Engineer: What is the target?

Analyst: A PaaI family thioesterase from Litorivivens sp., possibly just one domain of the protein.

Engineer: The binder is a nanobody, and both chains are numbered sequentially, with no antibody scheme.

Target: MQPENLTALNHYIATLRQTLELSANLNADTETLNAAAQQLQQLNQQLQPHTEQKPLPQFNINYGDRLSSILPYSPISGALNPIAPPLDVMRGEEDSTRLTATLTLGRIYEGPPELVHGSVVAAIYDQIMAFSAVDQKVAGFTANLSVDYLAGTPLFAPLTFTSWVDSVNGKKVIVKAECHSSGTLLTRCTGLFIAFQPES

Starting nanobody: EVQLVESGGGLVQPGGSLRLSCAASGFSIIQYFMAWFRQAPGKEREFVAESLLFNRVKYGASVVGRFTMSRDDSKNTVYLQMNSLRAEDTAVYYCAAQNLFRSGSDYDYWGQGTLVTVSS

Modelled complex:
């Protein structure tokens, strides 16, 4: 199902994300910053009355892309979360069980100077590896993520994450993943997921 | 209330074609693996096709090359195009849905079925 205001909602979220990216690169004087803050306060006042009721159900709605719609508030993939980076996820050819996620990260994700924060790298792994488990019908909760940080993850450069289910033993699902940029391995991850089981 | 409603069944001659539809209500199919099964009288239910992530479809060996499954998420509907029909394709065809975020092999919802009869 699609909401009647889908185009406006998507435009609003995209506009808000642009504001976040601009804010991470601001070099403005006090007058400009104060004026911008006042405009944001006015916007907050306009939005507040529309948040006092329970929100409409936001699940089970197609926002134009299936993966960003099935977890719509994911901080990594969610269509409704302005913090989520643009993310493209593909599955390999017919016999492949590998997922490939591509993205480029700006300064709102900076940790060390000019590098992506290590916790952001881990968050991307968690989301993409969960998608691998879903793709293989072994969806479950994350129990452990172990990330090897082999080299810095650069800002403003294309990143390629590759993820696959490595093994399934009862409810224990081991997922593995790697991140490359320009052919160089930057990090790798092993995740333990506990698969959901239907009652009886 | 969740419902899956199949339609498009009927009588067709061998070599003919039919197109089945399954309309879902009460949930969005984007959150589900959608599948077709069939059951002939006196036989066990047989897997026909399943729409997976990334526009993949898995087919049963007895129908591969003759049947094509598709989905239209905006209409909350899946389809089964059945070509080159044979007498052994005669069955009640069922639509089923399994939530992406539940593991295992069980389907959460089933339709009531639509009868396809292939007879000269």
């Amino acid at each position: 199902m699609q909401p009647e205001n889908l185009t406006a909602l998507n435009h609003y979220i995209a506009t808000l994300r642009q504001t976040l990216e601009l804010s991470a690169n601001l070099n403005a004087d006090t007058e400009t910053l104060n004026a911008a803050a006042q405009q944001l306060q006015q916007l907050n006042q306009q939005l507040q009355p529309h948040t006092e009721q329970k929100p409409l159900p936001q699940f089970n709605i197609n926002y134009g892309d299936r993966l960003s719609s099935i977890l719509p508030y994911s901080p990594i993939s969610g269509a409704l979360n302005p913090i989520a980076p643009p993310l493209d996820v593909m599955r390999g050819e017919e016999d492949s069980t590998r997922l490939t996620a591509t993205l480029t990260l700006g300064r709102i994700y900076e940790g060390p100077p000019e590098l992506v924060h290590g916790s952001v790298v881990a968050a991307i792994y968690d989301q993409i590896m969960a998608f691998s488990a879903v793709d293989q019908k072994v969806a479950g909760f994350t129990a452990n993520l172990s990330v090897d940080y082999l080299a810095g993850t650069p800002l403003f450069a294309p990143l390629t994450f590759t993820s696959w289910v490595d093994s399934v033993n009862g409810k224990k699902v081991i997922v593995k993943a790697e991140c490359h940029s320009s052919g160089t391995l930057l990090t790798r991850c092993t995740g333990l997921f506990i698969a959901f089981q239907p009652e009886s | 209330e969740v419902q899956l409603v199949e339609s498009g069944g009927g009588l067709v001659q061998p070599g003919g074609s039919l197109r089945l539809s399954c309309a879902a209500s009460g949930f969005s199919i984007i959150q589900y693996f959608m599948a077709w099964f069939r059951q002939a009288p006196g036989k066990e239910r047989e897997f026909v096709a399943e729409s997976l992530l990334f526009n993949r479809v898995k087919y049963g060996a007895s129908v591969v090359g003759r049947f094509t499954m598709s989905r239209d998420d905006s209409k909350n509907t899946v389809y089964l195009q059945m070509n080159s029909l044979r007498a052994e394709d005669t069955a009640v065809y069922y639509c089923a849905a399994q939530n992406l975020f539940r593991s295992g092999s069980d389907y959460d919802y089933w339709g009531q079925g639509t009868l396809v009869t292939v007879s000269s």

Where is the site?

Analyst: It spans the target's helical Arg66, Leu67, Ile70, Val134 and Asp135, strand residues Val89 to Arg91 and Leu99, and loops around Asn60, Lys137 and Phe196. All structures and binding effects here come from computation, not measurement.

Engineer: Start with Ser28 to Ala in CDR1 and Ser103 to Asn in CDR3. Which way does predicted affinity move?

Analyst: Upward; it likely rises. Ala28 rests against target Asn60, as serine does. Ser103 packs only against target Phe196, whereas Asn103 meets Lys137, Val138 and Ala139 and hydrogen-bonds to the Ala139 and Phe196 backbones. That reach may help, though neither substitution is isolated. Both carry forward as the running best.

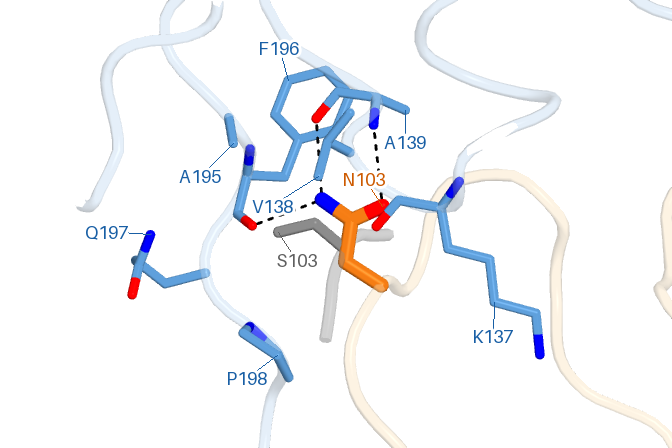
Ser103 to Asn near target Lys137, Ala139 and Phe196, with the old side chain gray, the new one orange and target residues blue. Each close-up shows one of several predicted models, with close polar atoms joined by dashes; some don't hold up in repeat predictions, and the text doesn't count them.

Engineer: True or false: Gln31 to His in CDR1 with Arg56 to Leu in CDR2 strengthens predicted binding.

Analyst: False; it gets much weaker, and no reliable pose emerges. Gln31 hydrogen-bonds to the target backbone at Phe59, Ser69 and Ile70, which a rigid ring may be unable to match. Arg56 lies against target Arg91 despite their like charges. Either substitution could be responsible.

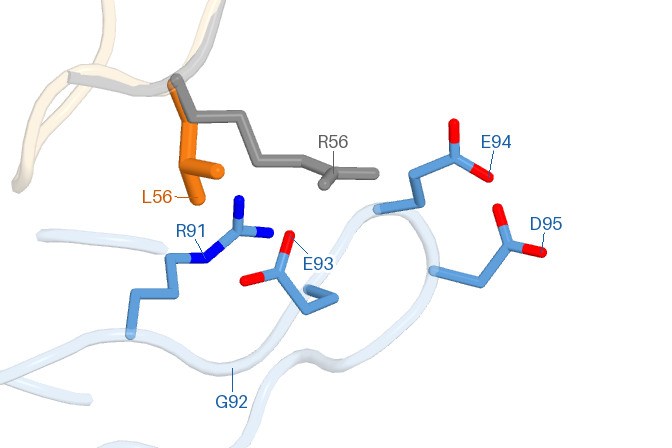
Arg56 to Leu, overlaid on the earlier pose, near target Arg91 and Glu93.

Engineer: Would Leu53 to Val with Arg56 to Phe, both in CDR2, hurt the modelled grip?

Analyst: Yes, badly; the model cannot settle on a placement. Leu53 contacts target Arg66, Val134 and Asp135, and shorter valine may not span them. Phenylalanine removes the like charge beside target Arg91, but any benefit fails to show in this pair.

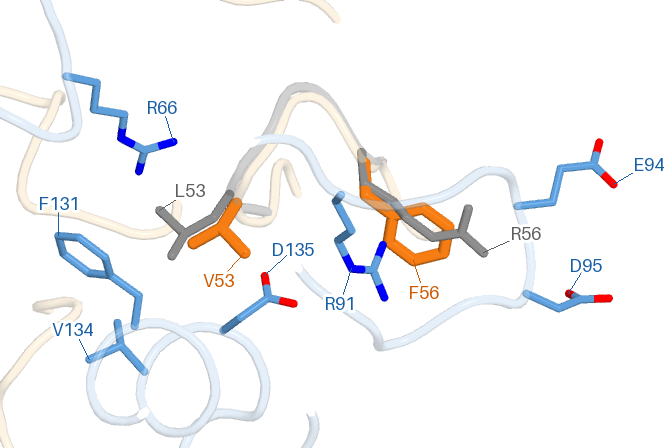
Leu53 to Val and Arg56 to Phe, overlaid on the earlier pose, near target Arg66, Arg91 and Asp135.

Engineer: Predict the affinity shift for Phe33 to Leu in CDR1 with Tyr107 to Asp in CDR3.

Analyst: Sharply downward in the prediction, with no dependable pose. Phe33 lies against target Lys137, which Tyr107 only grazes. Aromatic faces suit lysine's long side chain, so losing both rings may outweigh adding a nearby negative charge.

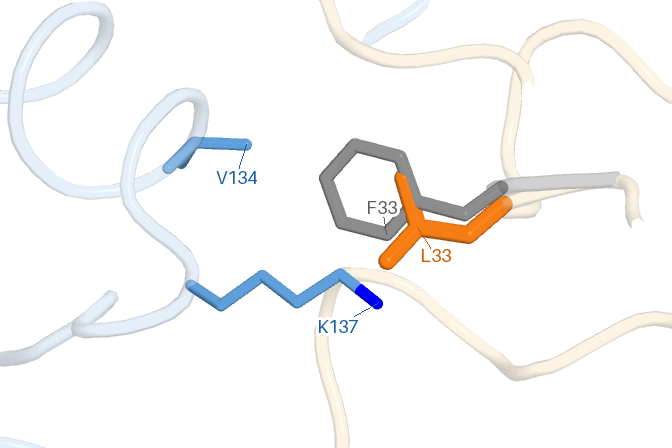
Phe33 to Leu, overlaid on the earlier pose, near target Val134 and Lys137.

Engineer: True or false: Ala28 to Asp with Asn103 to Ala improves computed binding.

Analyst: False; computed binding is essentially unchanged. Asp28 still meets target Asn60. Ala103 gives up asparagine's hydrogen bonds but packs against target Val138 and Ala195, while binder Gly104 gains a backbone bond with target Lys137. The trade may even out. The running best stays.

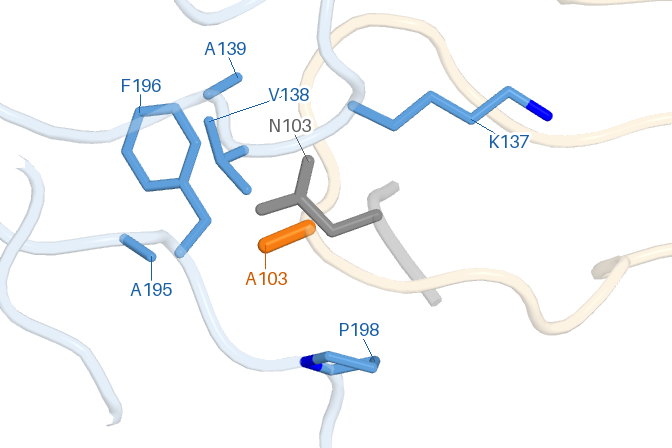
Asn103 to Ala near target Val138, Ala139 and Ala195.

Engineer: Would Phe27 to Val with Phe33 to Thr, both in CDR1, loosen the predicted hold?

Analyst: Yes, it is expected to weaken. Position 27 only brushes the target either way. Thr33 barely reaches target Arg66 and Lys137, where phenylalanine packs against the lysine. That again suggests a useful ring at 33, although Phe27 could also support the loop's shape.

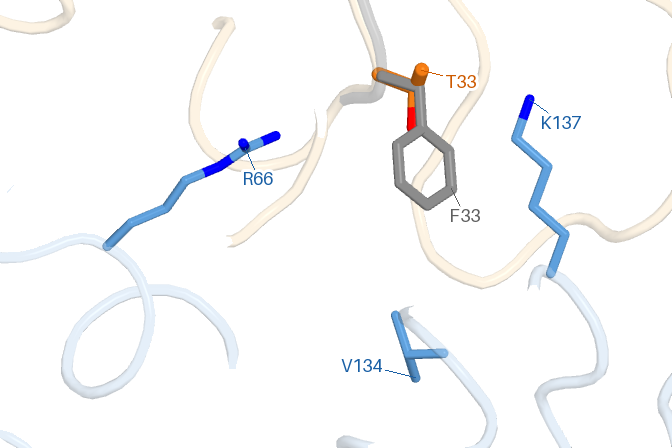
Phe33 to Thr near target Arg66, Val134 and Lys137.

Engineer: Where does predicted affinity go with Ile30 to Gly in CDR1 and Asn103 to Ser?

Analyst: Downward; it likely drops. Ile30 packs against target Asn62 and Arg66, and its backbone hydrogen-bonds to Arg66. Glycine loses all that and just skims target Ile70. Ser103 reverts to leaning on target Phe196, so the cost may be shared.

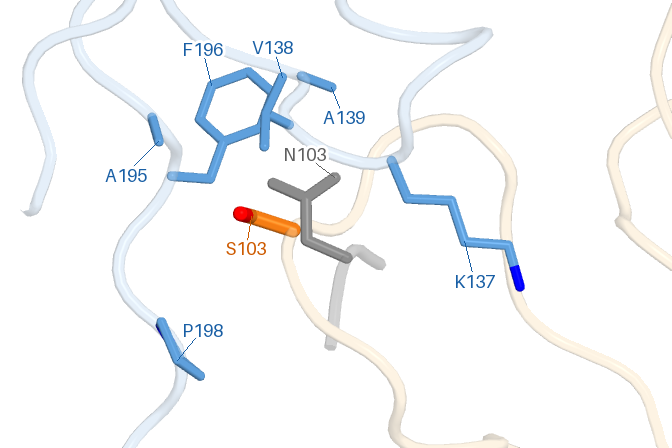
Asn103 to Ser near target Lys137, Ala139 and Phe196.

Engineer: True or false: Ile30 to Glu with Gln98 to Val in CDR3 tightens modelled binding.

Analyst: False; it is modelled as far weaker, without a trustworthy pose. Glutamate might seem suited to target Arg66, but it replaces isoleucine's nonpolar packing. Valine, meanwhile, cannot make Gln98's hydrogen bond to target Lys137.

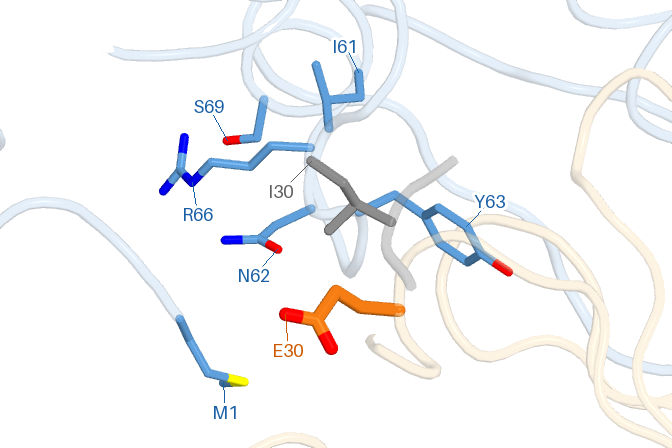
Ile30 to Glu near target Asn62, Arg66 and Ser69.

Engineer: Would Phe27 to Leu with Phe54 to Tyr in CDR2 hurt the predicted grip?

Analyst: Yes, severely, and the docking becomes uncertain. Phe27 hardly reaches target Asn60, but Phe54 sits among target Leu67, Val89, Arg91, Leu99 and Asp135. That largely hydrophobic pocket may have no room or partner for a hydroxyl, though Leu27 could contribute.

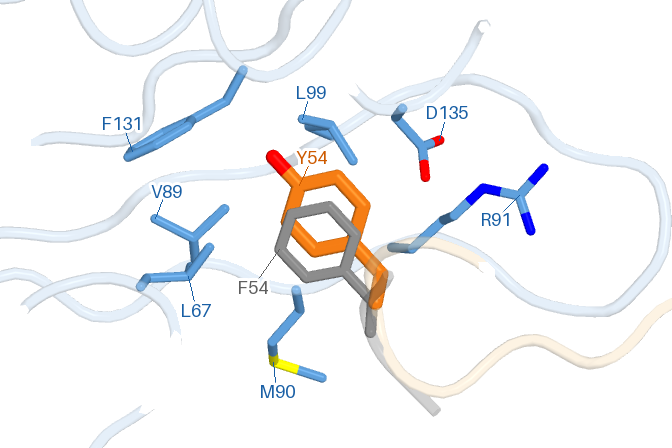
Phe54 to Tyr, overlaid on the earlier pose, near target Leu67, Val89 and Leu99.

Engineer: How should affinity respond to Phe101 to Met with Gly104 to Asp, both in CDR3?

Analyst: It is predicted to fall steeply, leaving no convincing pose. Phe101 covers target Ile70, Leu71, Val134 and Phe196, a greasy patch that flexible methionine may fill poorly. Gly104 lightly touches target Lys137 and Pro198, and aspartate could crowd them or strain the loop.

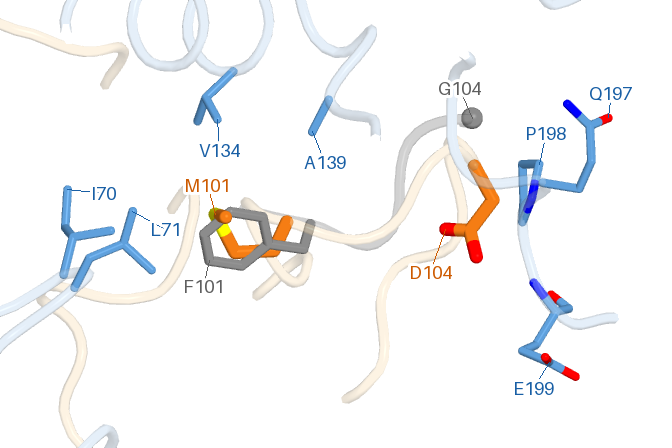
Phe101 to Met and Gly104 to Asp, overlaid on the earlier pose, near target Ile70, Leu71 and Pro198.

Engineer: True or false: Ile30 to Asp with Phe54 to Asp strengthens computed binding.

Analyst: False; computed binding is much weaker, with no credible placement. Both positions adjoin target arginines, Arg66 and Arg91, yet both contribute nonpolar packing. Burying a carboxylate by target Leu67 and Leu99, near acidic Asp135, is probably costly.

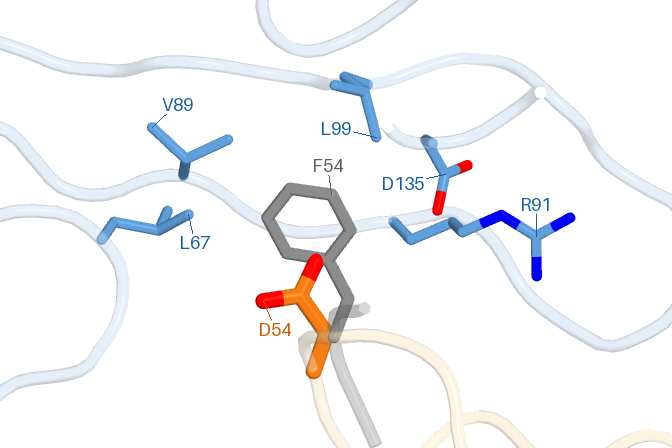
Phe54 to Asp, overlaid on the earlier pose, near target Leu67, Leu99 and Asp135.

Engineer: Would Ala28 to Phe with Asn103 to Gly hurt the modelled grip?

Analyst: No, it is predicted to improve. Phe28 offers target Asn60 a broader face. Gly103 loses asparagine's bonds and only grazes target Lys137 and Gln197. Binder Gly104 gains its backbone bond with Lys137 and binder Leu53 reaches target Leu67, while other contacts lapse. The Gly104 bond also appears with Ala103 and Ser103, so it alone cannot explain the gain. Both substitutions enter the running best.

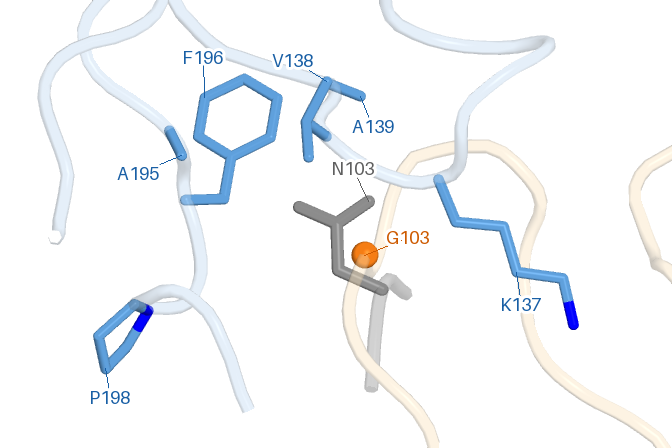
Asn103 to Gly near target Lys137, Ala139 and Phe196.

Engineer: Predict the direction for Phe28 to Thr with Asp106 to Glu in CDR3.

Analyst: Downward; affinity likely drops a long way. Thr28 still meets target Asn60, and neither acid at 106 has a lasting target contact. Binder Ile30 slips off Asn60, and binder Leu53 off target Arg66 and Leu67, but other contacts form. The contacts do not explain so large a loss.

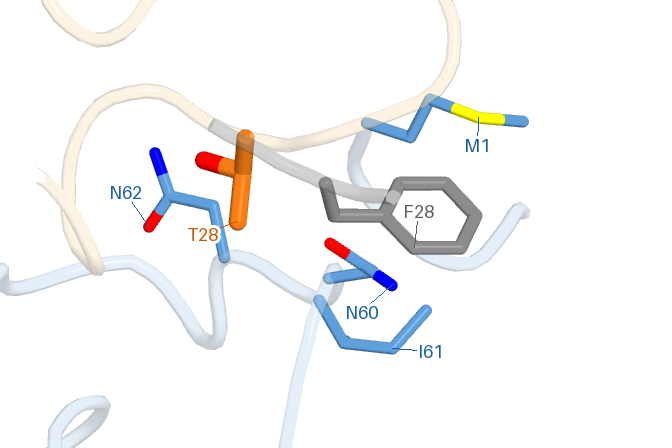
Phe28 to Thr near target Asn60, Ile61 and Asn62.

Engineer: True or false: Ile30 to Gln with Leu53 to Met improves predicted binding.

Analyst: False; it gets far weaker. Gln30 keeps the backbone bond to target Arg66 and adds one to Ile61, but trades packing against Asn60, Asn62 and Arg66 for Ser69. Met53 leaves target Arg66 and Leu67, gaining Val134 and keeping Asp135. Binder Gln31 loses its bonds to target Phe59 and Ile70. The original branched side chains may seat these loops better.

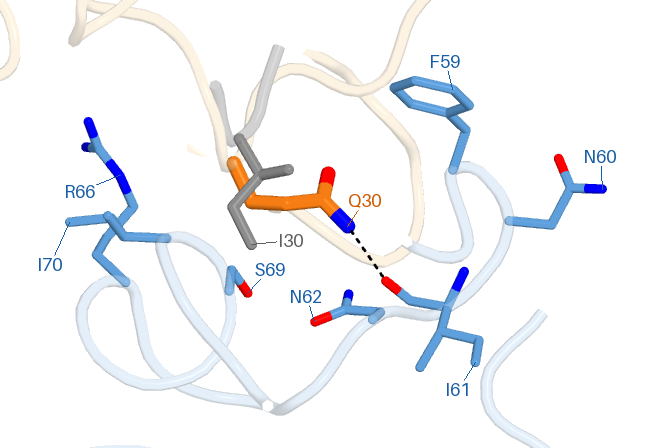
Ile30 to Gln near target Ile61, Arg66 and Ser69.

Engineer: Would Arg56 to Glu with Leu100 to Tyr in CDR3 hurt the computed grip?

Analyst: Yes, greatly, and the modelled pose shifts. In the running best, Arg56 forms a salt bridge with target Asp135, which glutamate would repel; Glu56 ends up grazing target Gln197. Leu100 nestles against target Ile70 and Val134, whereas bulkier Tyr100 finds no stable contact. Either could displace the binder.

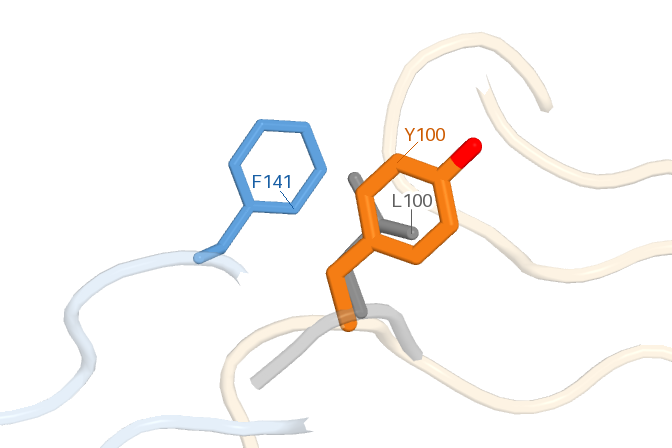
Leu100 to Tyr, with the old binder overlaid on the new pose, near target Phe141.

Engineer: Which design comes out best overall?

Analyst: The one from round twelve, which differs from the start by Ser28 to Phe and Ser103 to Gly. It is predicted to bind far better than the start, with a confidently modelled interface.

Final nanobody: EVQLVESGGGLVQPGGSLRLSCAASGFFIIQYFMAWFRQAPGKEREFVAESLLFNRVKYGASVVGRFTMSRDDSKNTVYLQMNSLRAEDTAVYYCAAQNLFRGGSDYDYWGQGTLVTVSS

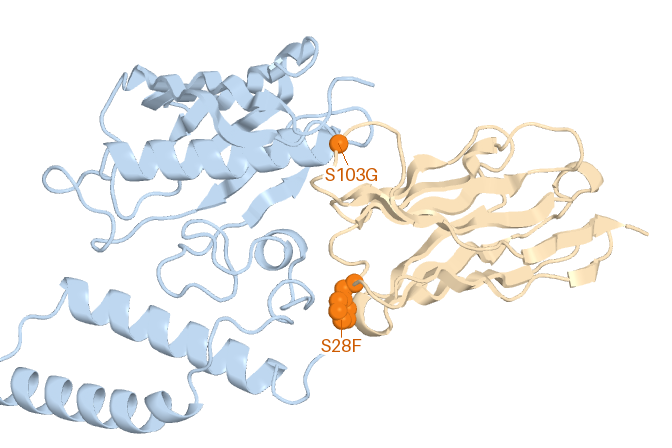
The final complex, target pale blue and binder pale orange, with side chains that differ from the start as orange spheres.

Engineer: What does this target want from a binder?

Analyst: The predictions favor a hydrophobic core: binder Phe54 in the target's Leu67, Val89 and Leu99 pocket, Leu100 and Phe101 over target Ile70, Leu71 and Val134, and branched Ile30 and Leu53 against target Arg66. Around it, they favor binder Gln31 bonding to target backbone, Arg56 pairing with target Asp135, and Phe33 and Glu50 meeting target Lys137, the latter through a salt bridge. Binder positions 28 and 103 accept the most variety, with phenylalanine and glycine the best pairing tried.

Since substitutions come in pairs, individual blame is inferred. Still, the predictions argue against putting acids at packing positions just because a target arginine is close, removing Arg56 over its like-charged neighbor, or assuming that similar side chains are interchangeable in the core.